A strongly basic surface sets a binder an awkward problem. Arginines offer charge for acidic side chains to pair with and long aliphatic stems for nonpolar groups to lie against, but they repel any positive charge brought close. Here they sit beside a small greasy strand edge and an exposed chain end, so one binding face must supply acid, polar and nonpolar groups, each in its place. The target was UPF0235 protein GXY02_03690 from an Actinomycetota bacterium, and the binder was a nanobody. No binding was measured for this text; structures and effects alike are computed predictions. Residues are numbered sequentially along each chain, not by an antibody scheme.

Target sequence: MTQTRDGGLSLAVWVTPGAQRSALAGVVDGRLRVRLAAPPVEGRANAELVRFVAQELRVTPRAVSLSAGGRSRRKLLHVAGVTLDDARRRLGL

Starting nanobody, the first parent sequence: QVQLQESGGGLVQAGGSLRLSCAASGRTISDYVMGWYRQAPGKERELVATITPSGSTIYADSVRGRFTIARDNAKNTVYLQMNSLNPEDTAVYYCNARDYPLPGGGASDYWGQGTQVTVSS

Folding the sequences together gives this model.
């Protein structure tokens, strides 16, 4: 994950839908692995991803947006209002 | 303020298991990111495992599949179950608690004093 020029955060993730609960599943090749408690249906999986990331980073859901990969398991999120250092701390990295 | 006390270290033969405990006092740990770190002689302290308030876990590649971090908020305690130990796991193991940043203030880290784990062949 990287600091963006607008002071936000760019977060590369790999998503696995259909889990019993949403959870972080480590980092592989610089991507944050995320299991989602949502069916593998694009809108529902993306909504749960936004909700879960906002919860883990203690930001409002409006601060989290999907910037790429809407139909892909490889997604790029933008998170406003959190620094790289705070994000690493909150995610246990 | 949080105070952390590790226990459960000791000498164990390769292939064996140990369970480390980290008892917290002063404040409840339910909102903290808790972690285990280790430092071998002549090396820098390295992350072993972390667990978030929501229960998400991160492991170092070297311990994945062998170590399990768990928290018990009712006992204000964090555990590290270490299985299939090898001599490369020999280190002092430290418990860590990460506070969240506050408006206008920095984040605080809290550390235990450490517990020695020695794995003999």
């Amino acid at each position: 994950m990287t600091q963006t020029r607008d002071g936000g955060l760019s977060l590369a993730v790999w998503v696995t839908p259909g889990a019993q609960r949403s959870a972080l599943a480590g980092v592989v090749d610089g991507r944050l692995r995320v299991r989602l408690a949502a069916p593998p249906v694009e809108g529902r999986a993306n909504a749960e991803l936004v909700r879960f990331v906002a919860q883990e980073l203690r930001v409002t859901p409006r601060a989290v947006s999907l910037s790429a990969g809407g139909r892909s398991r490889r997604k790029l999120l933008h998170v406003a209002g959190v620094t790289l250092d705070d994000a690493r701390r909150r995610l246990g990295l | 303020q949080v105070q952390l006390q590790e226990s459960g270290g000791g000498l164990v033969q390769a292939g064996g298991s140990l369970r480390l405990s980290c008892a917290a006092s002063g404040r409840t740990i339910s909102d903290y990111v808790m972690g285990w770190y280790r430092q071998a002689p002549g090396k820098e302290r390295e992350l072993v495992a972390t667990i978030t308030p929501s229960g998400s876990t991160i492991y170092a590649d070297s311990v994945r599949g062998r170590f399990t971090i768990a928290r018990d908020n009712a006992k204000n305690t964090v555990y590290l179950q270490m299985n299939s130990l090898n001599p490369e796991d020999t280190a002092v193991y430290y418990c860590n608690a990460r506070d969240y940043p506050l408006p206008g203030g920095g984040a605080s880290d809290y550390w235990g004093q450490g517990t020695q784990v020695t794995v003999s062949s």

In the starting model, the nanobody's CDR3 covered the target's arginines. D109 formed a salt bridge with R89, the backbones of D99 and S108 hydrogen-bonded to the same residue, and Y100 lay against R58 and R90. R98 reached the backbone of L93 despite sitting near the like-charged R89. CDR2 covered the strand edge and chain end: T50 bonded to the backbone of G92, S54 to E56 and S56 to the backbone of L24, while I58 rested on G26 and L93. From CDR1, V33 touched R90.

With V33A, the binder was expected to bind far less tightly. V33 had lain against the target's R90; for A33 the model gave no reliable placement, so its contacts could not be read. The likely reason is size, since alanine offers less nonpolar surface to the arginine's stem. The parent sequence was unchanged.

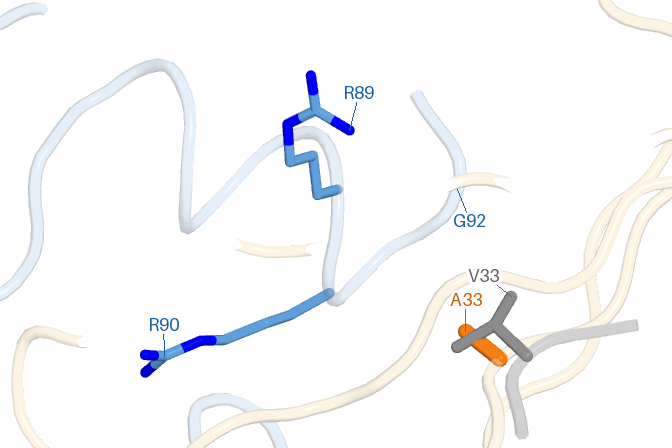
V33A in CDR1, with the old side chain in gray, the new one in orange and target residues R89, R90 and G92 in blue. In every panel, a dashed line is a polar contact in that particular model; the text counts only contacts that most of the models share.

Upon S108Y, the complex with the target was predicted to form about as readily. The backbone of residue 108 hydrogen-bonded to the target's R89 before and after, and the backbone of the binder's D31 gained a bond to R58. Because the contact at 108 came from the backbone, the change of side chain probably mattered little. S108 was kept.

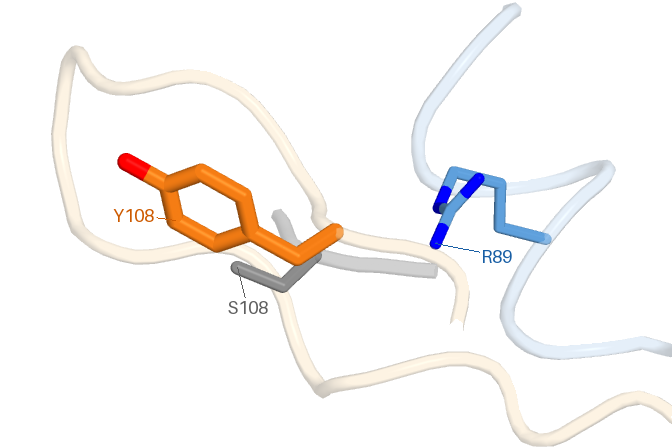
S108Y in CDR3, shown with target residue R89.

P101R appeared, in the predictions, to impair binding to the target severely. P101 had rested against the target's D86, a residue that might seem to invite a positive partner, yet R101 could not be placed dependably. Repulsion from the surrounding arginines, R90 among them, may have outweighed any attraction to D86. The parent sequence kept P101.

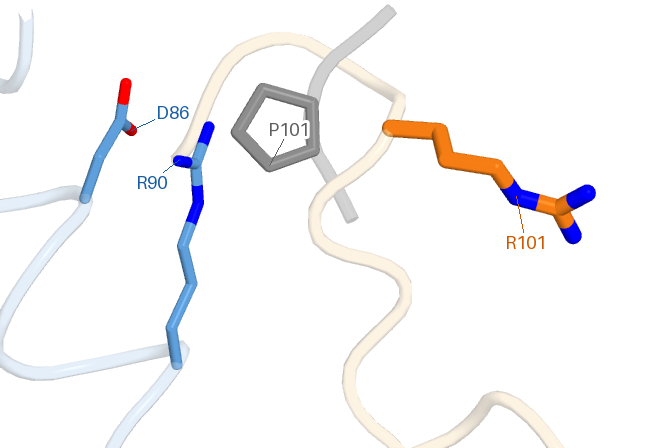
P101R in CDR3, laid onto the earlier design's pose near target residues D86 and R90.

When T52S was introduced into the parent sequence, predicted binding to the target was greatly weakened. T52 had made only loose contact with the target's E56, R90 and L91, and S52 had no trustworthy position in the model. Serine keeps the hydroxyl and loses only a methyl group, so that small nonpolar group may have mattered, though such slight contacts do not explain so large a loss. T52 stayed.

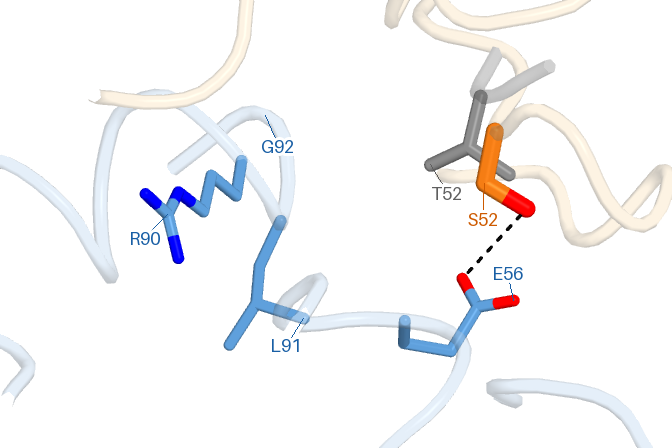
T52S in CDR2, with target residues E56, R90, L91 and G92.

With S56E, the binder was expected to bind far less tightly. The S56 side chain had hydrogen-bonded to the backbone of the target's L24 and touched that leucine; E56 in the binder could not be placed with any certainty. A longer side chain probably fitted poorly where a small one had sat close to the strand. The edit was not carried forward.

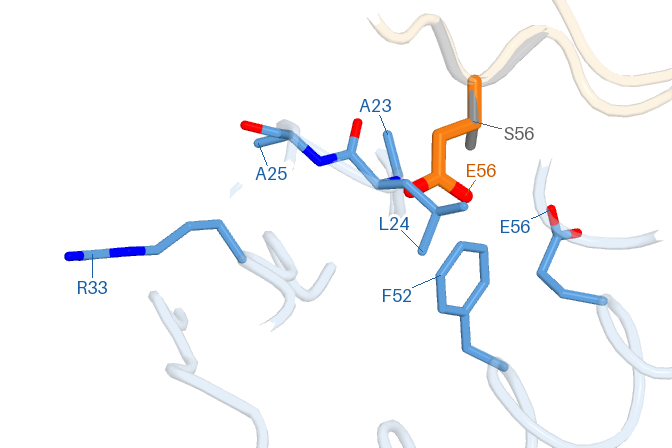
S56E in CDR2, laid onto the earlier design's pose near target residues A23, L24, A25, R33, F52 and E56.

Upon G55P, the complex with the target was predicted to form far more readily. G55 had only grazed the target's R21, whereas P55 lay against it and hydrogen-bonded to it through its backbone. D31 also gained a backbone bond to R58, and the binder's R98 no longer sat close to the like-charged R89. Proline's added nonpolar surface and its stiffening of the loop probably both helped. P55 entered the parent sequence.

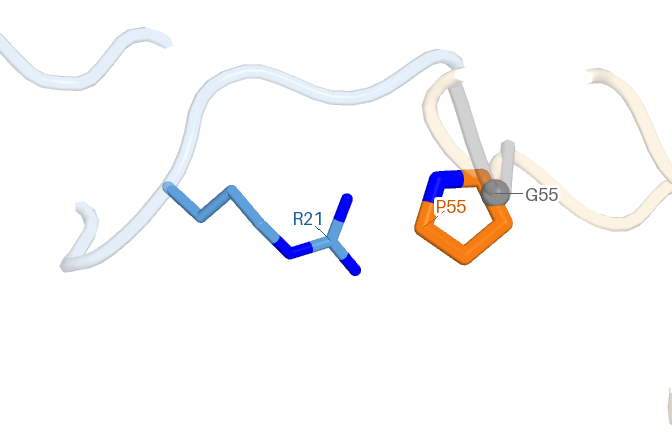
G55P in CDR2, shown with target residue R21.

S54G appeared, in the predictions, to impair binding to the target severely. The S54 side chain had hydrogen-bonded to the target's E56; G54, with no side chain, came only loosely near R21 and E56. P55 lost its contacts with R21, and R98 lost its bond to the backbone of R88, while Y100 gained a bond to R58. Loss of the hydroxyl was the likely root. S54 was retained.

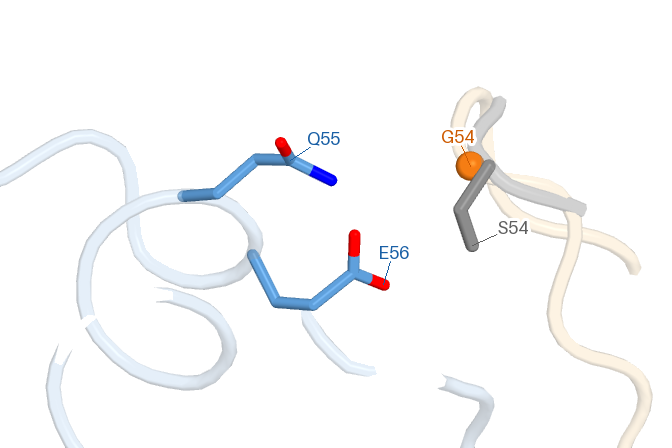
S54G in CDR2, with target residues Q55 and E56.

When P55V/S56Y was introduced into the parent sequence, predicted binding to the target was greatly weakened. P55 had touched and bonded to the target's R21, and S56 had bonded to the backbone of L24; neither replacement could be placed reliably. Tyrosine's bulk may have been a poor fit beside L24, but the paired edits leave each one's share unknown. Both parent residues remained.

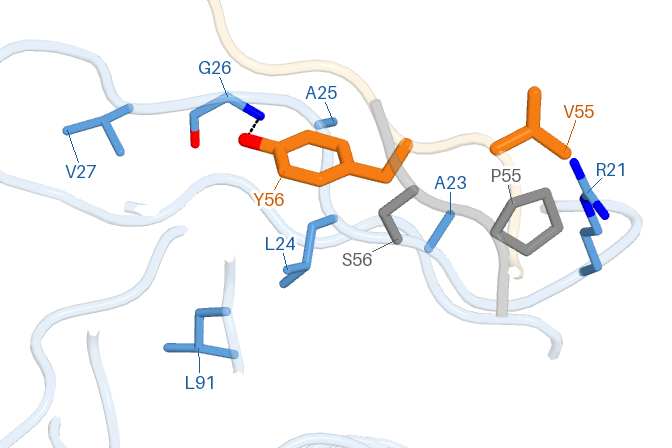
P55V and S56Y in CDR2, near target residues R21, A23, L24, A25, G26, V27 and L91.

With D31N, the binder was expected to bind about as tightly. The backbone of residue 31 held its hydrogen bond to the target's R58 in both models, which probably explains why losing the side chain's charge cost little. Elsewhere, R98 moved close to R89 and lost its bond to the backbone of R88, and D99 lost its backbone bond to R89. These losses had no clear effect on the prediction. D31 was kept.

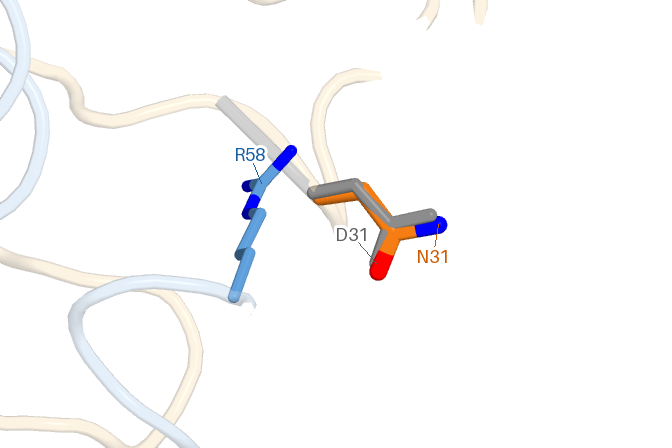
D31N in CDR1, shown with target residue R58.

Upon V33A, now tested alongside P55, the complex with the target was predicted to form far less readily. V33 had again touched the target's R90, and A33 again lacked a dependable position. The improved CDR2 did not compensate for the smaller side chain, which fits the earlier inference about size. V33 stayed.

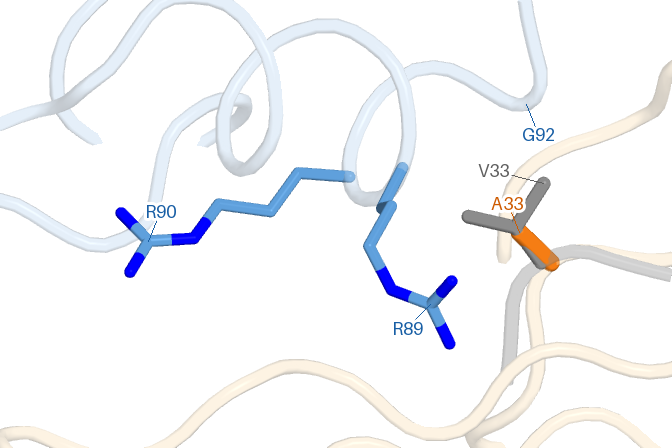
V33A in the P55-containing parent sequence, with target residues R89, R90 and G92.

T50H/D109N appeared, in the predictions, to impair binding to the target severely. T50 had hydrogen-bonded to the backbone of the target's G92 and touched that glycine, while D109 had formed a salt bridge with R89. Neither new residue was placed with certainty. Asparagine lacks the charge needed for a salt bridge, but this mutant alone could not separate that loss from the effect of the bulkier histidine. Neither edit was adopted.

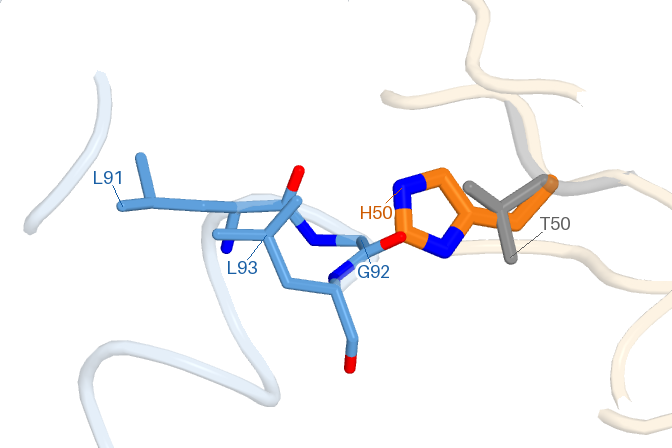
T50H from the paired mutant, laid onto the earlier design's pose near target residues L91, G92 and L93.

When Y100S was introduced into the parent sequence, predicted binding to the target was left essentially unchanged. Y100 had lain across the target's R58 and R90; S100 kept contact with R58 and hydrogen-bonded to it, but no longer touched R90. The backbone of P101 gained a bond to R90, while R98 lost one to the backbone of R89. A polar contact may have made up for the lost aromatic surface. Y100 remained.

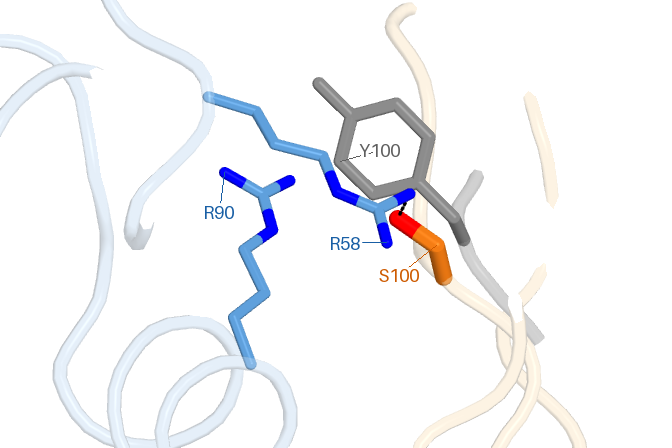
Y100S in CDR3, with target residues R58 and R90.

With S108V, the binder was expected to bind about as tightly. The backbone bond from S108 to the target's R89 was gone, and V108 only skimmed that residue, while R98 gained contact with G92. The bond at 108 was therefore probably not essential, with other CDR3 residues still holding R89. S108 was kept.

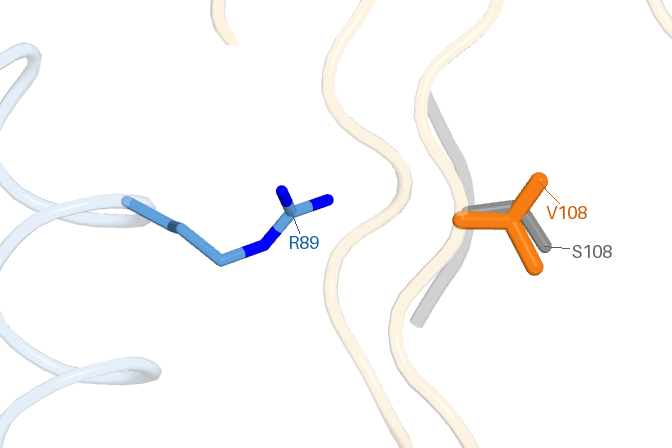
S108V in CDR3, shown with target residue R89.

Upon D109S, the complex with the target was predicted to form far less readily. D109 had formed a salt bridge with the target's R89; S109, which is polar but uncharged, had no reliable placement. Loss of the negative charge is the plain explanation, and here it was tested without a second edit. D109 stayed in the parent sequence.

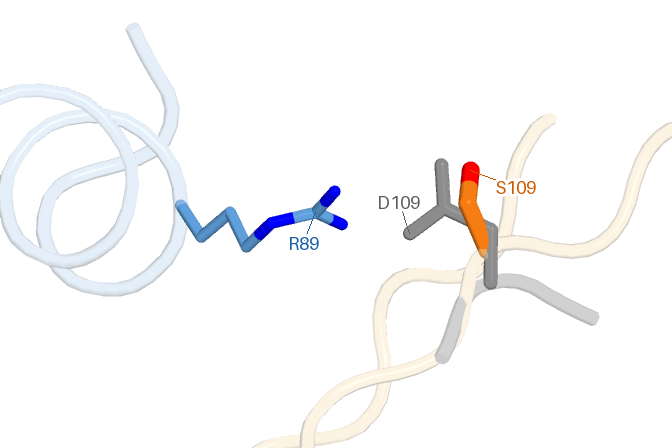
D109S in CDR3, shown with target residue R89.

I58G appeared, in the predictions, to impair binding to the target severely. I58 had rested on the target's G26 and L93, and G58 could not be positioned dependably. Glycine has no side chain with which to cover this nonpolar patch, and it may also have loosened the binder's backbone. I58 was retained.

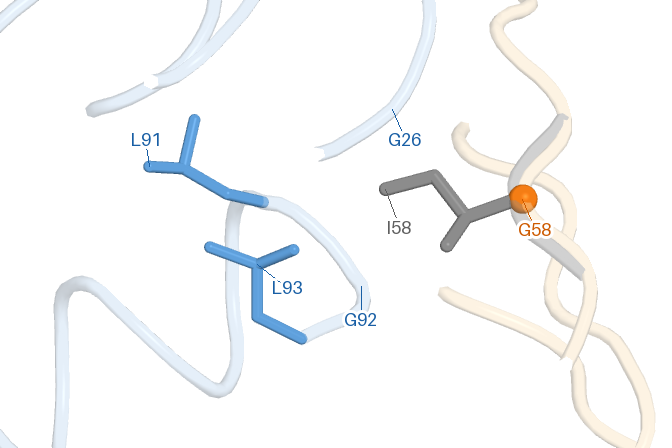
I58G in CDR2, laid onto the earlier design's pose near target residues G26, L91, G92 and L93.

When S56K was introduced into the parent sequence, predicted binding to the target was greatly weakened. The S56 side chain had bonded to the backbone of the target's L24 and touched the leucine; K56 had no trustworthy position. Glutamate had also failed here, so the sign of the charge is unlikely to be the whole matter, and the length of both side chains is the simpler inference. S56 remained.

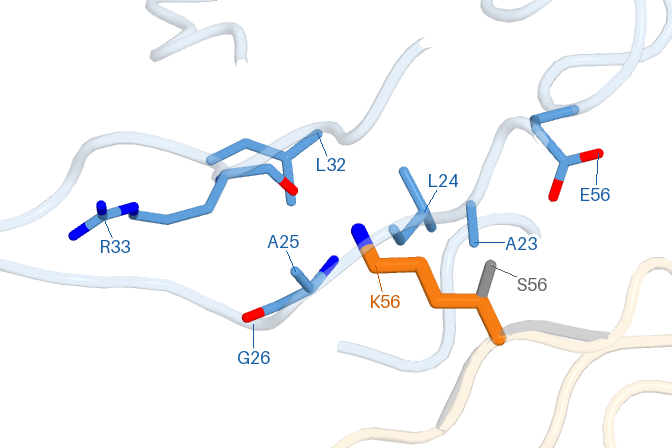
S56K in CDR2, laid onto the earlier design's pose near target residues A23, L24, A25, G26, L32, R33 and E56.

With D99N, the binder was expected to bind less tightly, a plain loss but not among the largest. D99 had hydrogen-bonded to the target's R89 through its backbone; N99 made no lasting contact. R98 also lost its bonds to the backbones of R88, R89 and L93. Removing a negative charge among so many arginines probably disturbed this part of CDR3. D99 was kept.

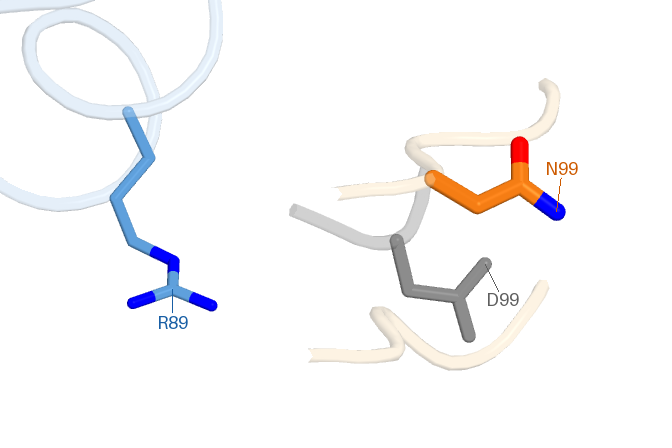
D99N in CDR3, shown with target residue R89.

Upon I58L/L102P, the complex with the target was predicted to form more readily. L58 kept the contact with the target's L93 but gave up the one with G26; residue 102 touched nothing steadily in either model, and R98 gained contact with G92. Leucine preserved the nonpolar character of position 58, but the contacts do not explain the gain or show which edit produced it. Both were carried into the parent sequence.

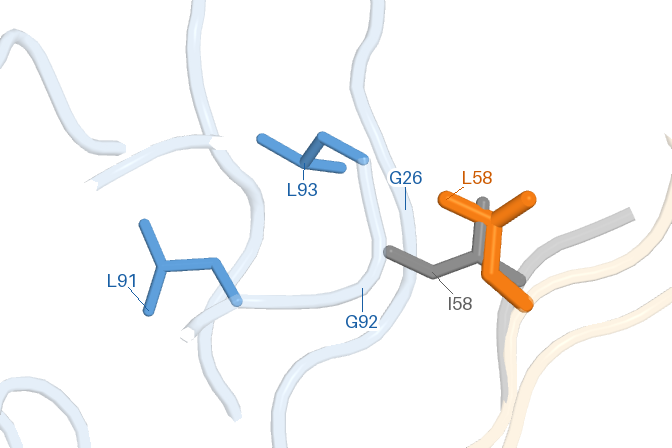
I58L from the paired mutant, with target residues G26, L91, G92 and L93.

T57A appeared, in the predictions, to improve binding to the target. Residue 57 was only marginally near the target's L24 before and after, but the neighboring L58 gained contact with that leucine. Removing a polar hydroxyl may have suited this nonpolar spot, although the contacts at 57 itself say little. A57 was carried forward.

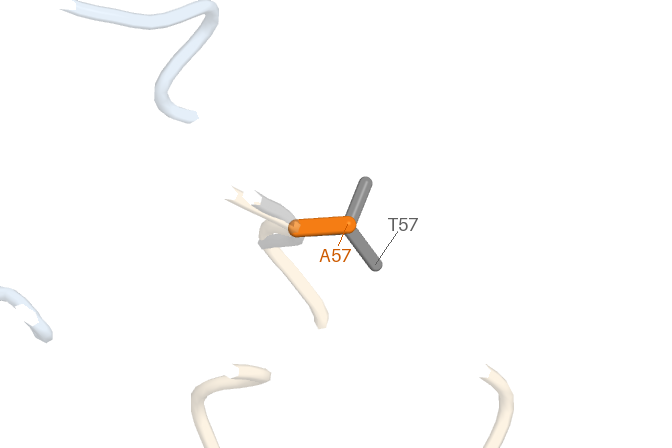
T57A in CDR2, where no target residue is close enough to be drawn.

The best design overall carried G55P, T57A, I58L and L102P, and was predicted to bind far better than the starting nanobody.

Final nanobody: QVQLQESGGGLVQAGGSLRLSCAASGRTISDYVMGWYRQAPGKERELVATITPSPSALYADSVRGRFTIARDNAKNTVYLQMNSLNPEDTAVYYCNARDYPPPGGGASDYWGQGTQVTVSS

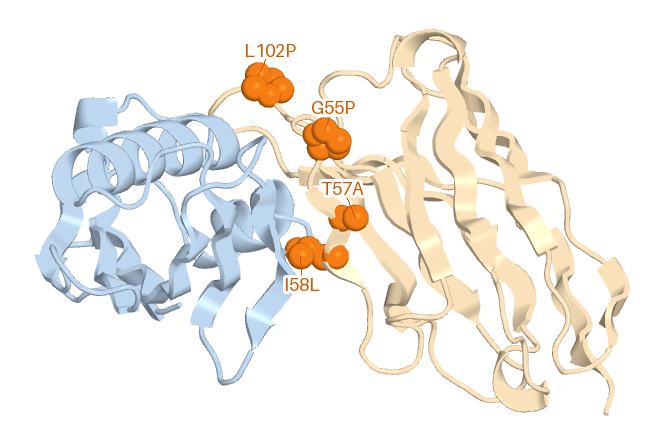
The whole final complex, with the target in pale blue, the binder in pale orange and the side chains changed from the start as orange spheres.

The predictions favor a binder that meets the target's R89 with a negative charge: D109 was needed, and an uncharged serine there was costly. D99 was also best left acidic. Facing R90, position 33 wanted valine rather than the smaller alanine. In CDR2, position 54 needed a hydroxyl to reach E56, and threonine served better than serine at 52. Proline at 55 suited R21 far better than glycine; valine there was tried only with another edit.

Position 56, against L24, favored small, polar serine. Glutamate and lysine both failed, and tyrosine failed in a pair. Position 58 needed a branched nonpolar side chain, isoleucine or leucine, to cover L93, and not glycine; whether leucine is the better of the two remains unsettled, since it arrived with L102P. Alanine was favored at 57. T50 bonded to the backbone of G92, but its importance was never isolated. Positions 31, 100 and 108 tolerated the replacements tried, which makes them freer places to vary. What the predictions advise against is added positive charge near the arginines, as at 101, long side chains against L24, and the loss of the acid that holds R89.